The target is a YokU family protein from Bacillales.

Target sequence: MGHNELKICEWCEEKTASPFSSDVYWELPDGSRAIQITHVPGLRCSRCDMEYQEELVINEIEDQLMLIDTRAIDKEIEYNNLMAIPRLLKKNYFRF

Starting nanobody, numbered sequentially along the chain: QLQLVESGGGLVQAGGSMRLSCAASGFISNYGMGWHRQAPGKQRELVAKIRDESTTYDDSVKGRFTISRDNTKNTVYLQMNSLKVEDTAVYYCAAFTKYNGRLESYWGQGTQVTVSS

A model of the two together, with the target as the first chain:
């Protein structure tokens, strides 16, 4: 998996999608508010300009947001900082 | 689920014009809309998309095709001018939305456009 190969774009179906970091508005799991997650790993298609995240990244963010205390997150957080927040493993793991 | 039905395809001579319509079963104001086409033996390709008044066109159709939308009629159009034989394809209407980074899409069943020389 070390090659920088183009991927098939989910919108235009051409092999023109490549890695691209983008800022993503993300609704918190409880629906109370949205935050901006900056520099999220994703794809951009050079042909149709569509930007999106792949399922693996989306699932990792969803899992993280379900398992951390989000009250300290203000309006935005950088992706690597979000993913570095310690999870609530002993006390609140299944309280959602 | 949003359902999309294309109409307006048929036979047209090269150099001619044709307008495709795409009727949606619900409100389209929150969706990006697009047209794709698939010629025999080829992969489906994006022709045009429209989102938030921004439009994008494949280079092969730029200046000849125009995408537009009427949100009050839940309809998307593709005006095709100066048609060429290579424009012959099944044309599909599509609707796209993005939520928390994920693309979600809905597709019509297609309408045939045949351009004769």
């Amino acid at each position: 998996m070390g090659h920088n190969e183009l991927k098939i774009c989910e919108w235009c179906e051409e092999k023109t999608a490549s890695p691209f970091s983008s800022d993503v508005y993300w609704e918190l799991p409880d629906g109370s508010r949205a935050i901006q997650i900056t520099h999220v790993p994703g794809l951009r298609c050079s042909r149709c300009d569509m930007e999106y995240q792949e399922e693996l990244v989306i699932n990792e963010i969803e899992d993280q947001l379900m398992l951390i205390d989000t009250r300290a997150i203000d309006k935005e957080i950088e992706y690597n900082n979000l993913m570095a927040i310690p999870r609530l493993l002993k006390k609140n793991y299944f309280r959602f | 689920q949003l359902q999309l039905v294309e109409s307006g395809g048929g036979l047209v001579q090269a150099g001619g014009s044709m307008r495709l319509s795409c009727a949606a079963s619900g409100f389209i104001s929150n969706y990006g809309m697009g047209w794709h086409r698939q010629a025999p033996g080829k992969q489906r390709e994006l022709v045009a998309k429209i989102r938030d008044e921004s439009t994008t066109y494949d280079d092969s159709v730029k200046g000849r095709f125009t995408i537009s939308r009427d949100n009050t009629k839940n309809t998307v159009y593709l005006q095709m001018n100066s048609l060429k034989v290579e424009d012959t394809a099944v044309y599909y209407c599509a609707a796209f939305t993005k939520y928390n980074g994920r693309l979600e899409s809905y597709w019509g069943q297609g309408t045939q456009v045949t351009v004769s020389s």

Nothing here is measured at the bench; every structure and every effect on binding is a model's prediction.

## Design 1

Problem: Do Lys49Tyr and Asn100Leu together strengthen, weaken or preserve the nanobody's predicted binding?

Solution: They weaken it greatly, by this estimate. In the starting binder, CDR2 Lys49 lies against target Trp11 and hydrogen-bonds to the backbone of target Cys48. CDR3 Asn100 rests on target Trp26 and hydrogen-bonds to the backbone of target Glu27. Leucine's side chain cannot form such a bond, and tyrosine may fit poorly, but the variant has no reliable pose and neither mutation can be singled out. The start remains the running best.

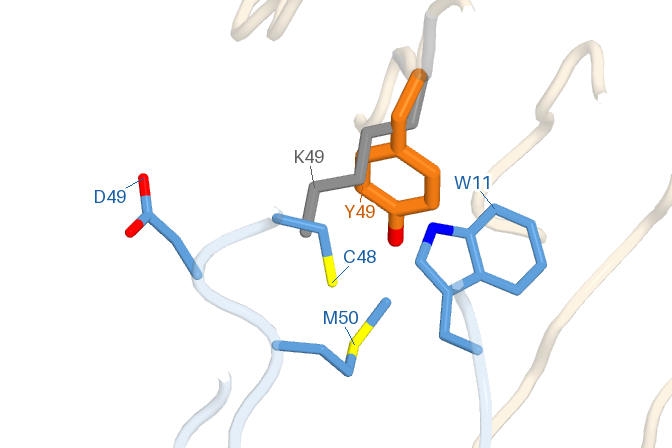
Lys49Tyr, overlaid on the earlier pose near target Trp11, Cys48 and Met50, with the old side chain gray, the new one orange and target residues blue. Here and below, any dashes link polar atoms that lie close in one sampled model; the discussion ignores those that don't recur across predictions.

## Design 2

Problem: If I introduce Arg102Glu, does predicted binding go down?

Solution: Yes, it drops steeply. In the binder's CDR3, Arg102 forms salt bridges with target Glu55 and Glu62 and leans on target Ile58. The variant cannot be placed with confidence, plausibly because glutamate turns attraction to this acidic patch into repulsion. Arg102 stays.

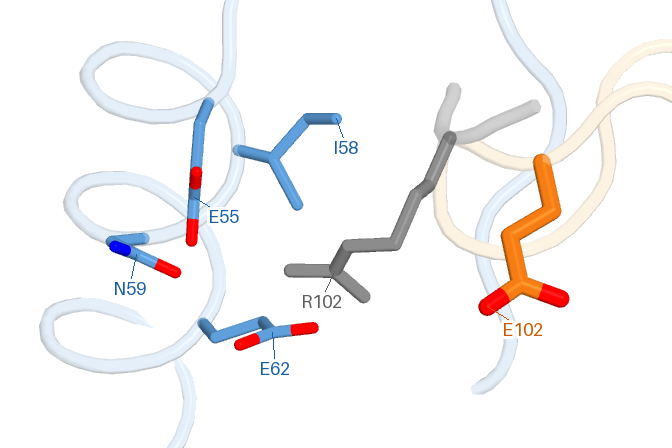
Arg102Glu beside target Glu55, Ile58 and Glu62.

## Design 3

Problem: Is the Thr56Ile, Phe96Gly variant expected to outperform the running best at binding?

Solution: Yes, it outperforms in the prediction. In CDR2, Thr56 only grazes target Arg47, whereas the larger, nonpolar isoleucine packs against target Cys48 and Asp49. In CDR3, glycine gives up most of Phe96's contact with target Trp11. Binder Leu103 now reaches that tryptophan, while binder His36 loses its hydrogen bond to the tryptophan's backbone. Added CDR2 packing, more room for the indole ring, or both could explain the gain. Both mutations enter the running best.

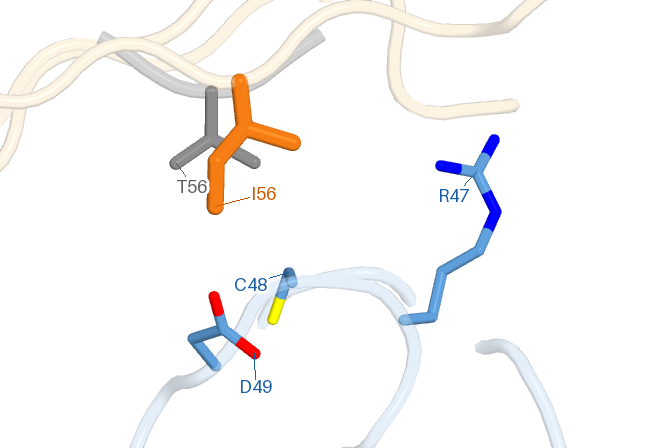
Thr56Ile beside target Arg47, Cys48 and Asp49.

## Design 4

Problem: Would Lys98Ile be considered an affinity-maturing mutation?

Solution: No, predicted affinity stays about flat. CDR3 Lys98 lies against target Tyr52, while isoleucine only brushes target Met50, Glu51 and Tyr52. Binder His36 regains its hydrogen bond to the backbone of target Trp11, perhaps offsetting the looser packing. The running best keeps Lys98.

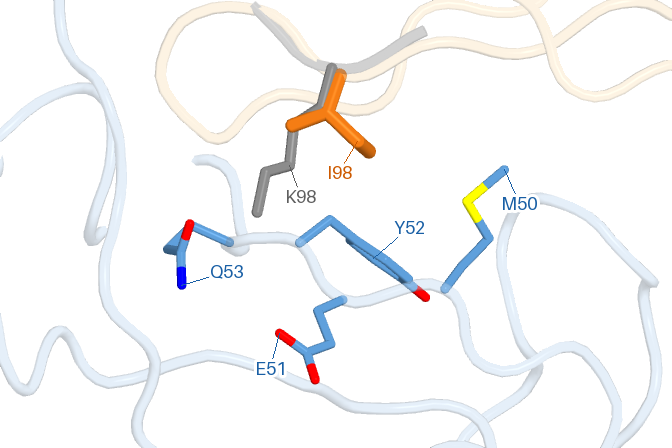
Lys98Ile near target Met50, Glu51 and Tyr52.

## Design 5

Problem: Give me a call on Gly96Met with Tyr99Glu: keep, cut, or indifferent?

Solution: Cut; modelled binding worsens sharply with this CDR3 pair. Methionine settles against target Trp11, but binder Ala94 loses its own contact there. Tyr99 both packs against and hydrogen-bonds to target Glu27, whereas glutamate makes no lasting contact. Repulsion between the two carboxylates and crowding around the tryptophan are both plausible, and this design cannot separate them.

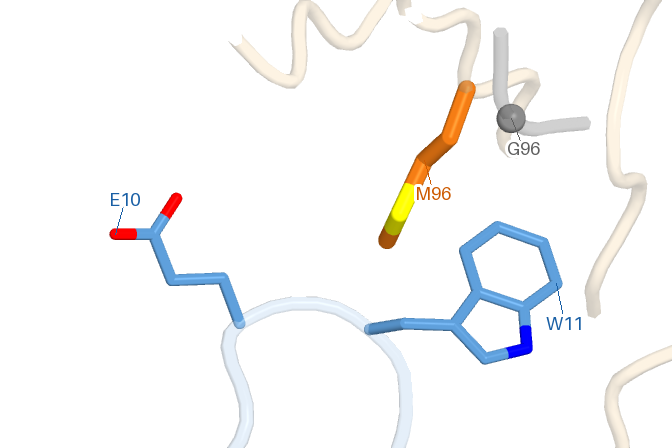
Gly96Met beside target Glu10 and Trp11.

## Design 6

Problem: What is your best estimate: does Ile56Thr with Tyr99Ile strengthen, weaken or preserve binding?

Solution: It weakens binding greatly, by this estimate, and no dependable pose emerges. The pair removes the CDR2 isoleucine that contacts target Cys48 and Asp49, along with the CDR3 ring and hydroxyl that engage target Glu27. The starting binder docks with Thr56, so suspicion falls on Tyr99Ile, though it is not tested alone. Neither mutation is kept.

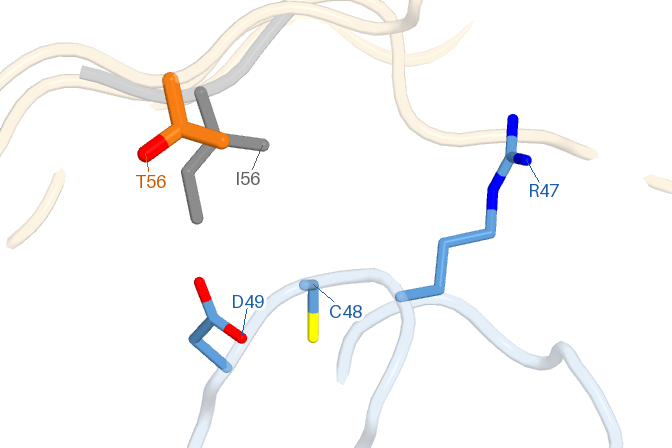
Ile56Thr near target Arg47, Cys48 and Asp49.

## Design 7

Problem: If I introduce Leu103Ala, does computed binding go down?

Solution: Yes, it falls a long way. CDR3 Leu103 nestles among target Glu10, Trp11, Met50 and Tyr52, bridging two stretches of the target chain. Alanine is probably too short to fill this largely nonpolar site, and the variant's placement is uncertain. Leu103 stays.

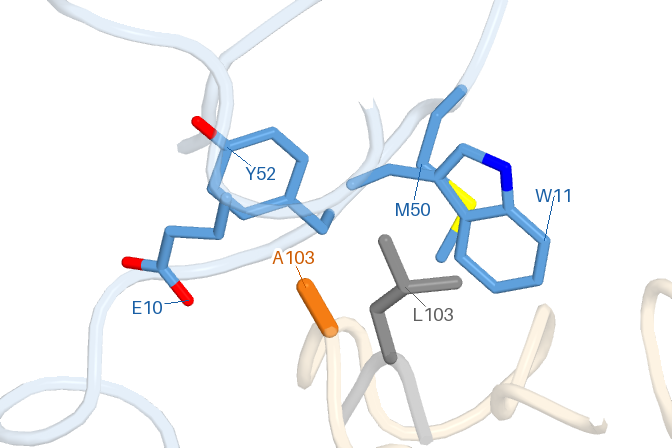
Leu103Ala among target Glu10, Trp11, Met50 and Tyr52.

## Design 8

Problem: Does the Tyr99Arg, Gly101Ala variant outperform the running best at binding?

Solution: No, it is predicted to underperform by a wide margin. In the running best's CDR3, Tyr99 engages target Glu27, and Gly101 makes a backbone-to-backbone hydrogen bond with target Gln53. The variant docks differently: Arg99 bonds to target Gln53 and lies against target Trp26 and Ile58, while Ala101 meets target Glu10, Trp11 and Tyr52. Losing the aromatic ring or glycine's flexibility may disfavor the original loop arrangement. Despite the new contacts, both mutations are dropped.

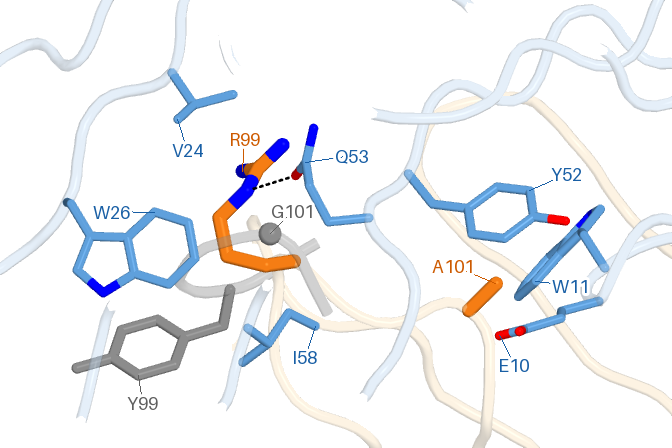
Tyr99Arg and Gly101Ala with target Trp11, Trp26, Tyr52, Gln53 and Ile58.

## Design 9

Problem: Would Leu103Asn count as an affinity-maturing mutation?

Solution: No, it severely erodes predicted affinity and leaves no trustworthy pose. Asparagine is close to leucine in size, but its polar amide is likely a poor partner for target Trp11, Met50 and Tyr52. Together with the alanine result, this suggests that the CDR3 position needs both bulk and hydrophobicity. Leucine is retained.

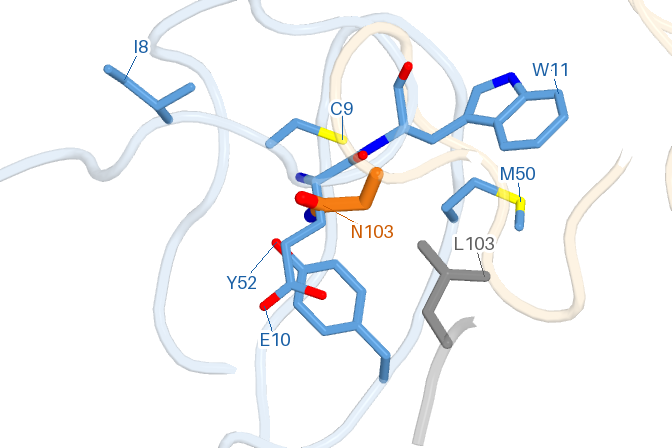
Leu103Asn, overlaid on the earlier pose, among target Glu10, Trp11, Met50 and Tyr52.

## Design 10

Problem: What is the call on Arg51Ser: keep, cut, or indifferent?

Solution: Keep; predicted binding improves. The binder's CDR2 Arg51 only skims target Met50, and serine has no consistent target contact. Binder Leu103 also loses its packing against that methionine. The contacts do not explain the gain, although shedding a long, charged side chain with no salt bridge to the target might help. Ser51 joins the running best.

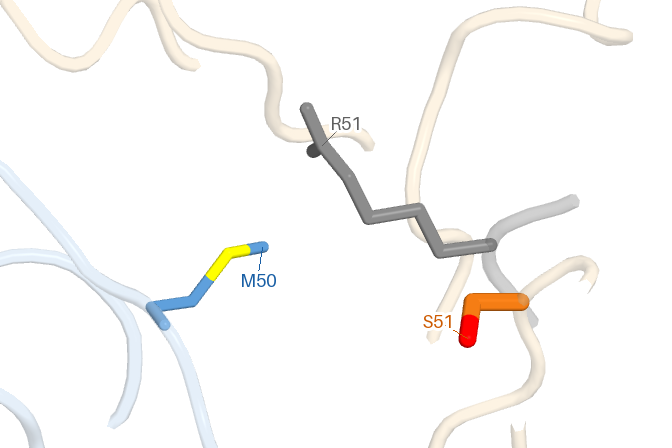
Arg51Ser near target Met50.

## Design 11

Problem: Does Glu104Leu strengthen, weaken or preserve binding to the target?

Solution: It strengthens binding, by the model's estimate. Neither glutamate nor leucine at this CDR3 position holds a contact with the target, so direct interactions offer no explanation. One possibility is that removing a negative charge suits a target surface rich in glutamates. Leu104 is carried forward.

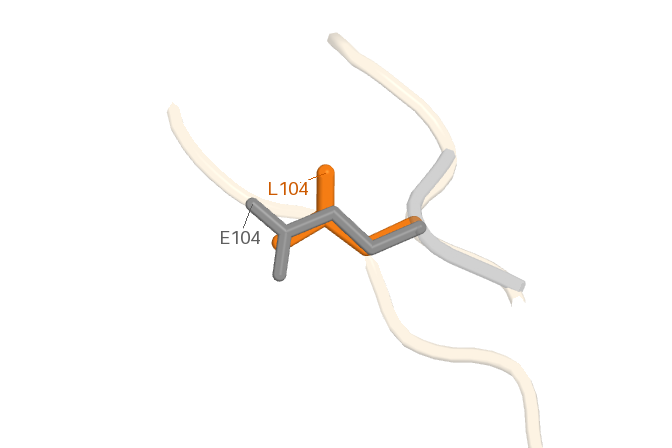
Glu104Leu, with no target residue close enough to be drawn.

## Design 12

Problem: If I introduce Gly34Tyr, does modelled binding go down?

Solution: Yes, it drops heavily. CDR1 Gly34 scarcely reaches target Trp11, whereas tyrosine presses against both Trp11 and Met50 of the target. Binder Ser105 gains contact with the tryptophan and Leu103 with the methionine, but binder Leu46 loses the tryptophan and Lys49 loses both. The large ring appears to displace more useful packing than it supplies. Gly34 stays.

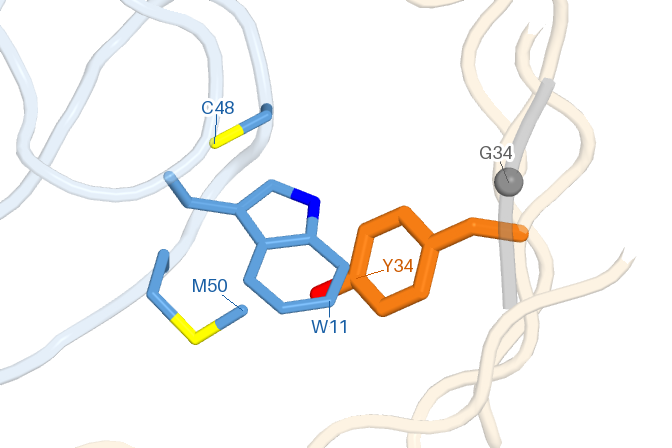
Gly34Tyr beside target Trp11, Cys48 and Met50.

## Design 13

Problem: Does the Gly32Val variant outperform the running best at binding?

Solution: No, they are predicted to perform about alike. Valine turns this CDR1 position's faint contacts with target Trp11 and Met50 into packing, and binder Leu103 regains the methionine. However, the backbone of binder Ala95 loses its hydrogen bond to the tryptophan, so gains and losses may cancel. The running best keeps Gly32.

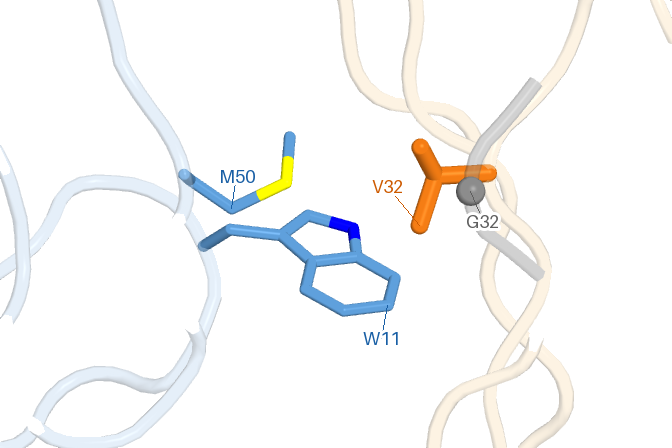
Gly32Val beside target Trp11 and Met50.

## Design 14

Problem: Would Ile56Leu with Tyr57Arg be considered affinity-maturing?

Solution: No, this CDR2 pair greatly erodes computed affinity. Leucine keeps Ile56's contact with target Cys48 and adds target Arg47. Tyr57 lightly touches that arginine, while its replacement finds no stable partner. Binder His36 even recovers its bond to the backbone of target Trp11, so the contacts hardly explain the loss. A new positive charge near target Arg47 may be unfavorable, but neither mutation is isolated. Both are discarded.

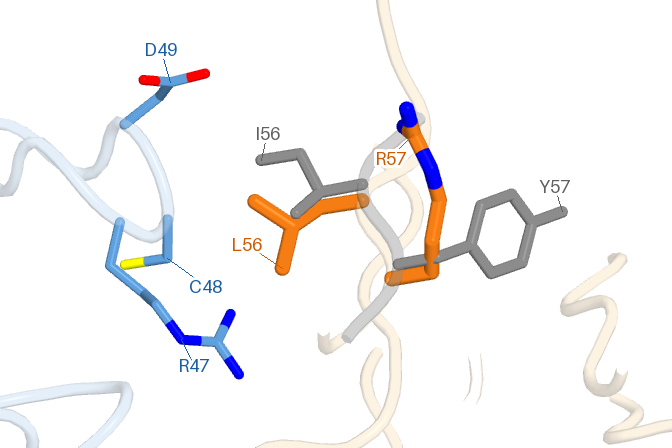
Ile56Leu and Tyr57Arg near target Arg47, Cys48 and Asp49.

## Design 15

Problem: Give me a call on Lys98Asp with Asn100Phe: keep, cut, or indifferent?

Solution: Cut; expected binding is far worse, and the model cannot settle on a pose. In CDR3, Lys98 normally contacts target Tyr52, and Asn100 contacts target Trp26 and the Glu27 backbone. Aspartate may bring a negative charge close to target Glu51, while phenylalanine lacks asparagine's hydrogen-bonding amide. Since isoleucine is tolerated at binder position 98, losing lysine alone seems an insufficient explanation, but either new residue could be responsible.

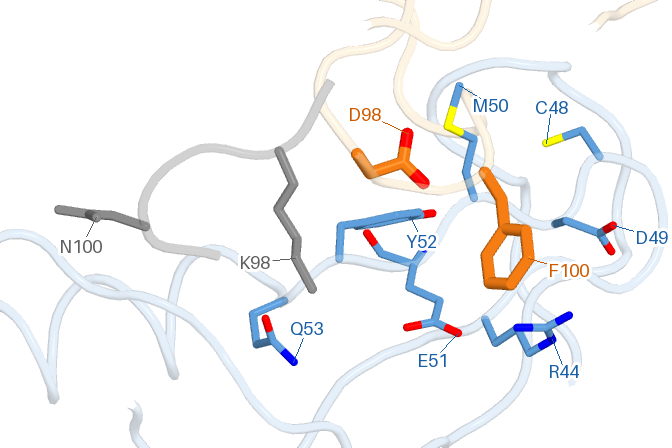
Lys98Asp and Asn100Phe, overlaid on the earlier pose, with target Met50, Glu51, Tyr52 and Gln53.

## Design 16

Problem: Do Tyr99Asn and Leu103Ile together strengthen, weaken or preserve predicted binding?

Solution: They weaken it greatly, by this estimate. In CDR3, the shorter asparagine fails to maintain Tyr99's hold on target Glu27. Isoleucine contacts target Met50 and Tyr52 but misses target Glu10 and Trp11, which leucine reaches. The binder's framework also loosens: His36 no longer packs against target Trp11 and Cys12, and Arg44 loses its salt bridge to target Glu13. Shorter reach, altered branching or both may be the cause. Neither mutation is kept.

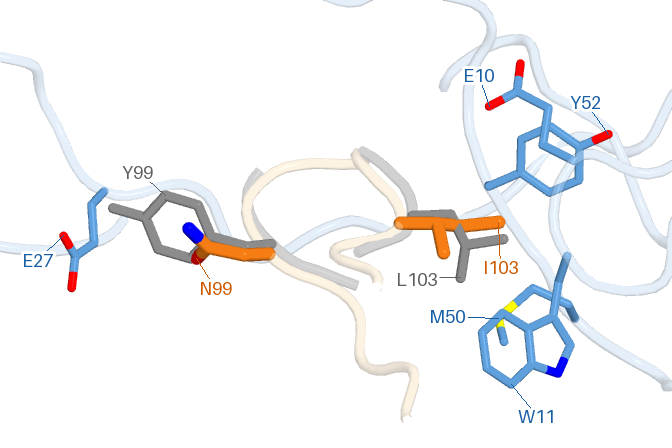
Tyr99Asn and Leu103Ile with target Trp11, Glu27, Met50 and Tyr52.

## Design 17

Problem: If I introduce Lys49Ile, does predicted binding go down?

Solution: No, it holds roughly steady. CDR2 Lys49 packs against target Trp11, Cys48 and Met50 and hydrogen-bonds to the Cys48 backbone. Isoleucine forgoes that bond and contacts target Trp11 and Cys12. Binder His36 and Leu46 lose packing, but His36 bonds to the backbone of target Trp11, and binder Lys98 picks up target Met50 and a bond to the target Glu51 backbone. These exchanges seem to balance, and the running best keeps Lys49.

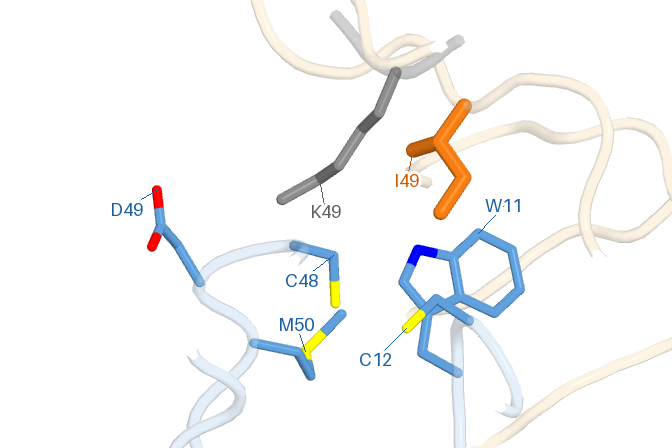
Lys49Ile beside target Trp11, Cys12, Cys48 and Met50.

## The overall best

The best is design 11, which carries Arg51Ser, Thr56Ile, Phe96Gly and Glu104Leu. It is predicted to bind far better than the start, with a confidently modelled interface.

Final sequence: QLQLVESGGGLVQAGGSMRLSCAASGFISNYGMGWHRQAPGKQRELVAKISDESTIYDDSVKGRFTISRDNTKNTVYLQMNSLKVEDTAVYYCAAGTKYNGRLLSYWGQGTQVTVSS

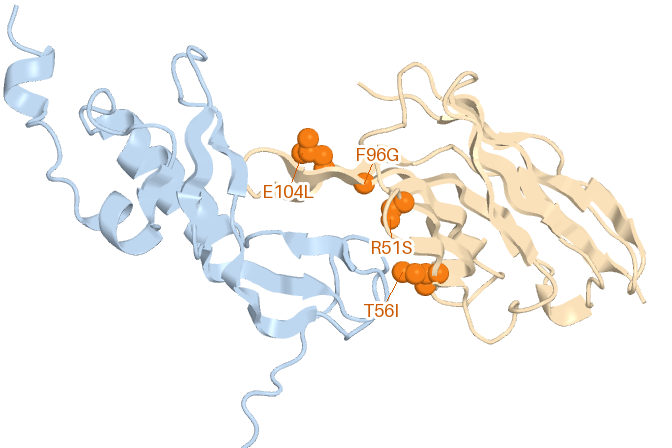
The whole final complex, with the target pale blue, the binder pale orange and side chains that differ from the start as orange spheres.

## What this target wants

The predictions favor a binder that surrounds target Trp11 without crowding it. Binder His36, Leu46, Lys49, Ala94 and Leu103 supply the packing, and the Ala95 backbone adds a hydrogen bond. Position 103 does best with leucine, and a small or polar replacement is very costly. Tyrosine at 34 is disfavored, while glycine at 96 is favored in combination with isoleucine at 56. Valine at 32 and isoleucine at 49 or 98 are tolerated without benefit.

Along CDR3, the predictions favor retaining Tyr99 for target Glu27, Asn100 for target Trp26 and the neighboring backbone, and Gly101 for backbone pairing with target Gln53. Every design altering these fares much worse, although each carries two mutations.

The favored charges complement the target: binder Arg102 faces target Glu62, binder Arg44 faces target Glu13, and binder Asp58 faces target Arg47. Away from the steady contacts, uncharged Ser51 and Leu104 each improve the binder's predicted binding. Above all, the predictions warn against reversing the charge at 102, giving up hydrophobic bulk at 103, and forcing a large ring in at 34 beside target Trp11.